Q: The target is a MORN repeat variant from Avibacterium: MKKWLIIPAVLSLSSCTYLTCLDNFDGAVLPQCQKQQQQQPQEITSIDQVPEENRRIPKFKIEGEKDGPYITKAGNGRTLKTILKNGYFDQYVDIYHPNGKLHSHTPVKMGVPEGWSTGYTEQGKLRTKALYEKGRIIRAQLYNEKGEMIKELK

The starting minibinder is: MSKKEEKILKEVIKLYKEASDLGFFPQPVLFYAKQIIKIIKKYKKKNSKSILDGLLGFFKFFKNSDDKEYNKELKKLIKEAEKLKKELDK

Backbone model:
């Protein structure tokens, strides 16, 4: 089944479907558009509908760095903070927006996410929460500007 | 790019940013990054170089993992984005 990018889809599916099925726009952007028919809604309602390869996070290893506090540039102007143990992220991974506000906090054990991750807008507002079990997302939540949960996949 | 094409690129960039708000975990981000590269490659607008620079920063930071297929895919995207940047200079 071709539902492999479901977590962004929690935010809005209608714009994604419209974009990926436009004529003259390399119409193979999403597999569901190969038939060139307007299909049933692509919105998912359960985390079980997410393909396994899109739920699991690769383990990243940092070479040549000693154990302990580690700070680096994470790309796109973001900063990553963690505790390294044997080259793996340990205890947590914190990512910061370019403006210095927290982008996300993810509990990790030796490179494997475990527990609740929280994500924030550049204005410091809670936007997402994701529950990880053994590196695998098992629950995802989206919040609005008022701090109210507006969608959950479980 | 026409106004319609520019709107499409802006929407895909928005989806890329929304995907990245789920933390540092890259699979959905990678999908939208690929779409951005496909759009830029088709329309080859010079003002897309800063977008490619942002994607390259992400790709290069997350390229060393225990997932060999993921690593291979990022390596391909780095090469493609770098080549596209050079083409936009002409």
């Amino acid at each position: 089944m071709k539902k492999w990018l479901i977590i962004p889809a929690v935010l809005s599916l209608s714009s994604c479907t419209y974009l990926t099925c436009l004529d003259n726009f390399d119409g193979a952007v999403l597999p569901q558009c190969q038939k060139q028919q307007q299909q049933q809604p692509q919105e998912i309602t359960s985390i079980d509908q997410v393909p396994e390869e899109n739920r699991r996070i690769p383990k990243f290893k940092i070479e040549g760095e000693k154990d302990g506090p580690y700070i680096t540039k994470a790309g796109n102007g973001r900063t990553l903070k963690t505790i390294l143990k044997n080259g793996y992220f340990d205890q947590y991974v914190d990512i910061y927006h370019p403006n210095g506000k927290l982008h996300s906090h993810t509990p990790v054990k030796m490179g494997v996410p475990e527990g609740w991750s929280t994500g924030y807008t550049e204005q410091g507002k809670l936007r997402t929460k994701a529950l990880y079990e053994k590196g695998r997302i098992i629950r995802a939540q989206l919040y609005n500007e008022k701090g109210e949960m507006i969608k959950e996949l479980k | 790019m026409s106004k319609k094409e520019e709107k499409i690129l802006k929407e895909v960039i928005k989806l890329y940013k929304e995907a990245s708000d789920l933390g540092f975990f890259p699979q959905p981000v990678l999908f939208y990054a690929k779409q951005i590269i496909k759009i830029i490659k088709k329309y080859k607008k010079k003002n897309s170089k800063s977008i490619l620079d942002g994607l390259l920063g992400f790709f290069k930071f997350f390229k060393n993992s225990d997932d060999k297929e993921y690593n291979k895919e990022l390596k391909k995207l780095i090469k493609e984005a770098e080549k596209l940047k050079k083409e936009l200079d002409k």

A: All structures and binding outcomes here come from computation, not experiment.

Q: What do the binder changes F24L, F31N and F62E do?

A: F24 rests against target F89, V93 and T106, F31 against target L5, and F62 against target F60. The variant scores far below the start, with no reliable pose. Lost aromatic packing is plausible, though no single change can be blamed.

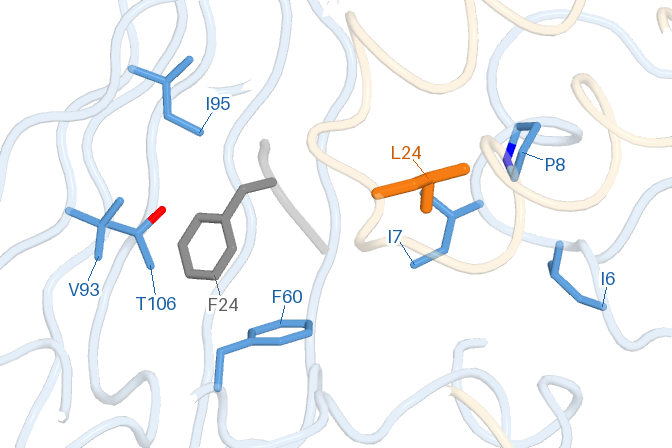
F24L overlaid on the earlier pose near target F60, V93 and T106, with the old side chain gray, the new orange and target residues blue. Only one of the repeated predictions is pictured each time, with dashes for its possible hydrogen bonds; only those that persist from model to model count as bonds in the text.

Q: What about E18L with F58D?

A: E18 in helix 1 grazes target R127, and F58 in helix 3 grazes target A74 and G75. The pair is predicted to improve binding and is kept. In a shifted pose, L18 meets target L11, while D58 hydrogen-bonds to target N76 and forms a salt bridge with target R78. Charge pairing may help, but neither change is tested alone.

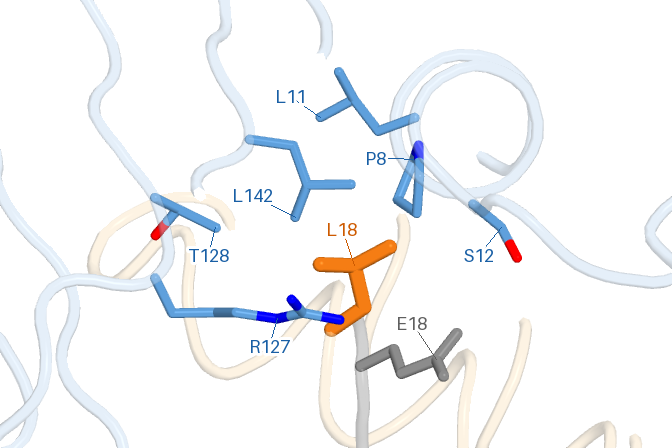
E18L with target L11, R127 and L142.

Q: And Q27A, D67E and Y70D?

A: Q27 hydrogen-bonds to the target's R56 backbone, Q27 and D67 touch target P58, and Y70 touches target F60. This is expected to be a much weaker binder than the best design so far. No dependable pose emerges, perhaps because a hydrogen bond and ring packing go together.

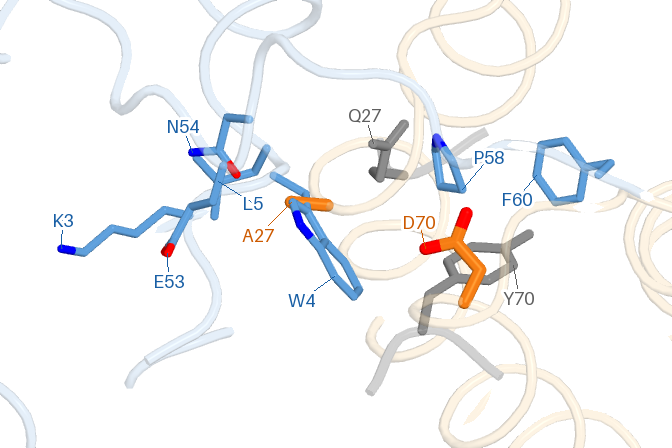
Q27A and Y70D overlaid on the earlier pose, with target P58 and F60.

Q: How do L15M, F24W and F61L fare?

A: L15 touches target L19, loop residue F24 fills a largely hydrophobic pocket, and F61 in helix 3 spans target T72, A74 and R78 through L80. The trio is predicted to impair binding. M15 and W24 retain their contacts, and W24 adds a hydrogen bond to target T106, but L61 reaches only target T72 and A74. Nearby hydrogen bonds also disappear, suggesting that helix 3 loosens.

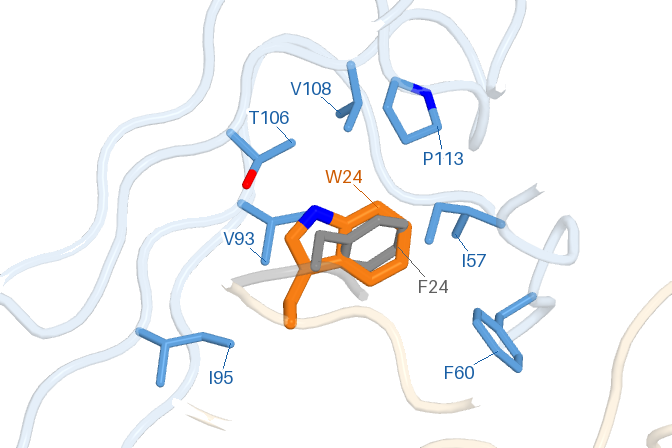
F24W among target I57, F60, V93 and T106.

Q: What happens with F31Y and Q35L?

A: These helix 2 residues touch target L5 and D23, respectively. The variant scores about level and is not kept. As the pose shifts, Y31 brushes target L30 and L35 meets target T20; gains and losses elsewhere may cancel.

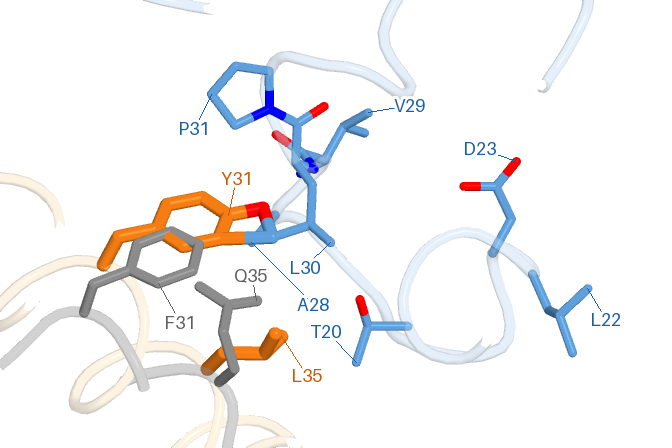
F31Y and Q35L with target T20, D23 and L30.

Q: And E11K alone?

A: E11, in helix 1, has no lasting target contact. The change is predicted to impair binding greatly, leaving no reliable pose. The contacts do not explain why.

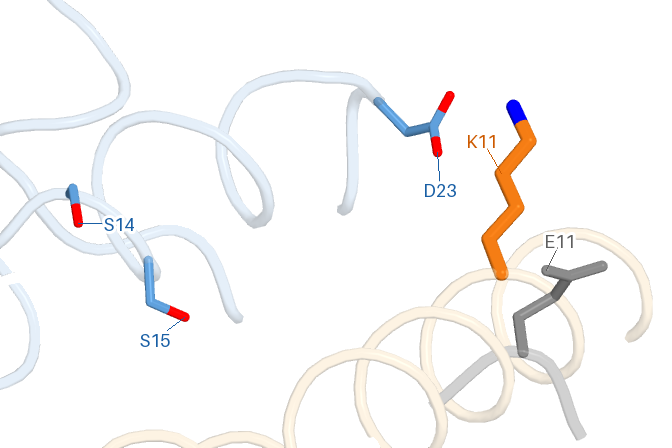
E11K with target S14, S15 and D23.

Q: What does F62Y do?

A: F62 in helix 3 lies against target F60. The variant scores far below the best design so far. Y62 retains that contact, but binder F24 loses target T106, V108 and P113. The added hydroxyl may disturb the neighbouring hydrophobic packing.

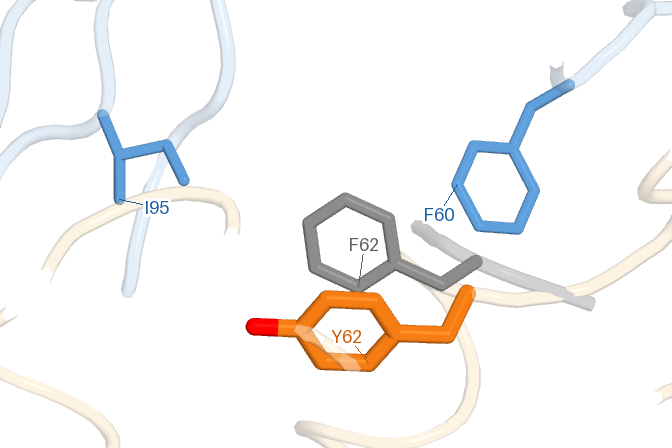
F62Y beside target F60 and I95.

Q: How about L15Q?

A: L15 in helix 1 contacts target L19. Predicted binding is essentially unchanged, so leucine stays. Q15 only skims target P8, and the shifted pose trades other contacts, suggesting that this leucine is dispensable.

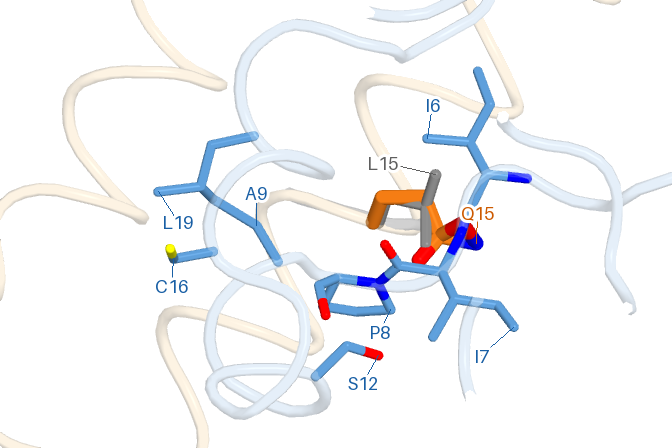
L15Q with target P8 and L19.

Q: And D66S?

A: Loop residue D66 lies against target K59 and hydrogen-bonds to its backbone. The variant is expected to be a much weaker binder. It cannot be placed confidently; serine may fail to hold the loop in shape for backbone pairing.

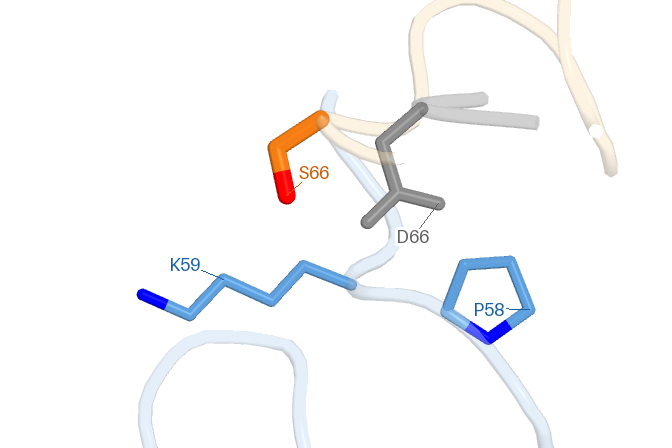
D66S beside target P58 and K59.

Q: What comes of D21L?

A: D21 in helix 1 touches target R127, and its backbone hydrogen-bonds to target T128. This trial scores above the best design so far, and the change is carried forward. L21 preserves both contacts and adds target H103 and G119, while binder L22 gains backbone hydrogen bonds. The site seems to prefer nonpolar packing to a charge, despite the nearby arginine.

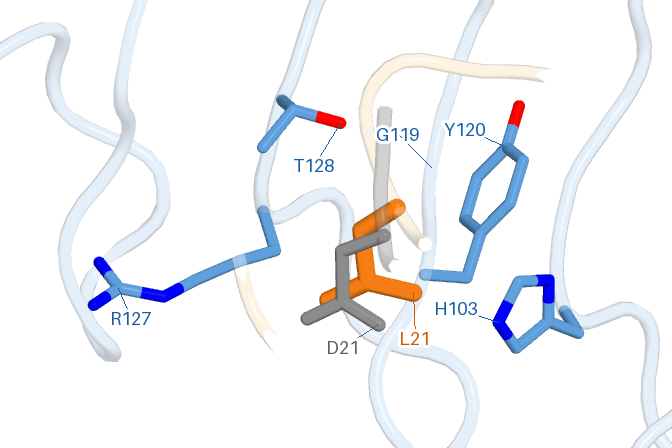
D21L among target H103, G119, R127 and T128.

Q: What about L15I?

A: L15 now touches target P8. The variant scores about the same and is set aside. The pose shifts and I15 has no persistent contact, again suggesting a tolerant position.

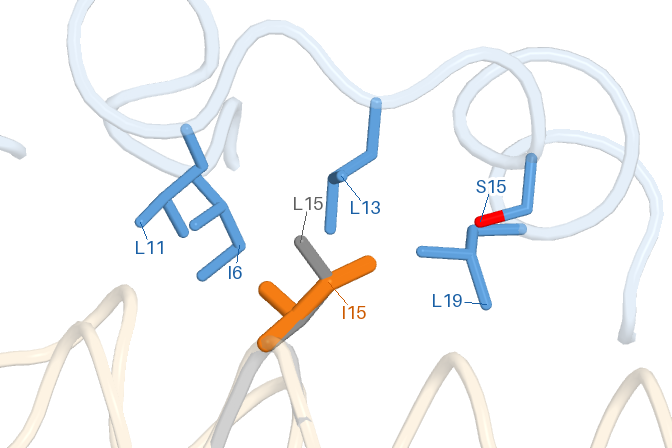
L15I near target L11 and L19, with the old binder overlaid on the new pose.

Q: And L18S, D66V and Y70W together?

A: L18 brushes target R127, T128 and L142, D66 pairs with target K59, and Y70 in helix 4 covers target P58 and F60. The combination is predicted to impair binding severely. The binder sits differently, and none of the new residues holds a contact. Losing D66 may contribute, given D66S.

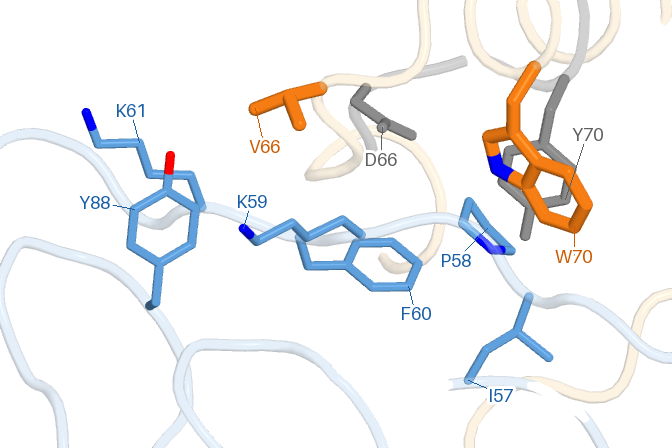
D66V and Y70W with target P58, K59 and F60.

Q: How do K7I and S20N fare?

A: In helix 1, K7 has no regular target partner, while S20 hydrogen-bonds to target H103. Predicted binding holds about level, and neither change is kept. I7 also lacks a partner, and N20 merely grazes target R78 and H103, so the serine's bond appears expendable.

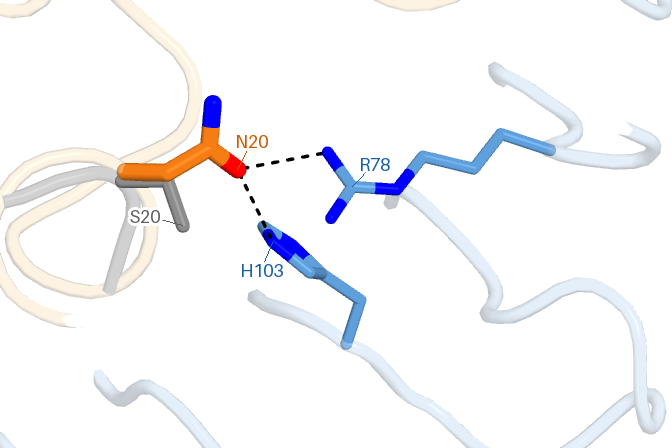
S20N near target R78 and H103, with the old binder overlaid on the new pose.

Q: What do P28K, D67E and Y70E do?

A: P28 makes no stable contact, D67 forms a salt bridge with target R56 and touches target P58, and Y70 covers target P58 and F60. The variant scores far below the best design so far, without a dependable pose. An acid probably suits that nonpolar patch poorly, though its effect is not isolated.

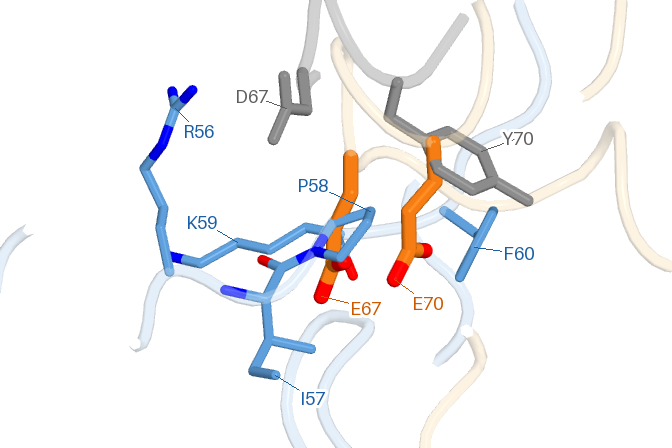
Y70E and D67E overlaid on the earlier pose, with target R56, P58 and F60.

Q: And L22F, F25Y and K42L?

A: Loop residue L22 touches target T128 and I137, with backbone hydrogen bonds to target S117 and Y132. F25 touches target Y132, G135 and I137; K42 in helix 2 has no lasting contact. This is expected to be a stronger binder, and all three changes are kept. In a shifted pose, F22 meets target T128 and A140 and retains the Y132 bond. Y25 contacts target I57 and I137 and hydrogen-bonds to the target's N54 backbone, while L42 remains unengaged. The new ring and hydrogen bond may help, but the credit cannot be divided.

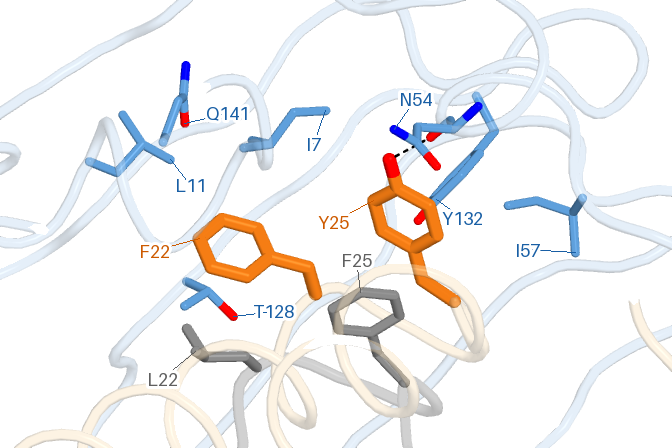
L22F and F25Y with target N54, I57, T128 and Y132.

Q: Which design is best overall?

A: The one carrying E18L, D21L, L22F, F25Y, K42L and F58D, which scores far above the start and has a confidently predicted interface: MSKKEEKILKEVIKLYKLASLFGFYPQPVLFYAKQIIKIIKLYKKKNSKSILDGLLGDFKFFKNSDDKEYNKELKKLIKEAEKLKKELDK

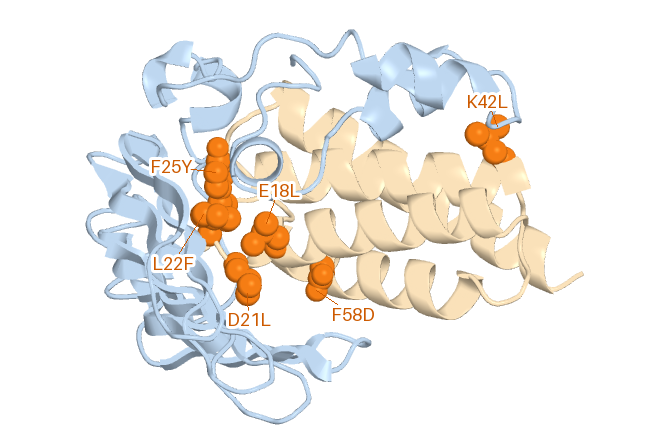
The whole final complex, target pale blue and binder pale orange, with side chains that differ from the start as orange spheres.

Q: What does this target want from a binder?

A: The predictions favor an aromatic centre: binder F24 in the pocket around target F89 and V93, F61 across target T72 to L80, and Y70 on target P58 and F60. They favor leucine at binder position 21, against target H103 and R127, and aspartate at 66, along the target's K59 backbone. Binder D58 beside target R78, and the rings of binder F22 and Y25, have support only in combination.

Binder position 15 is tolerant. The predictions argue against E11K, F62Y and D66S individually, and against the tested combinations that replace binder F24, F61 or Y70.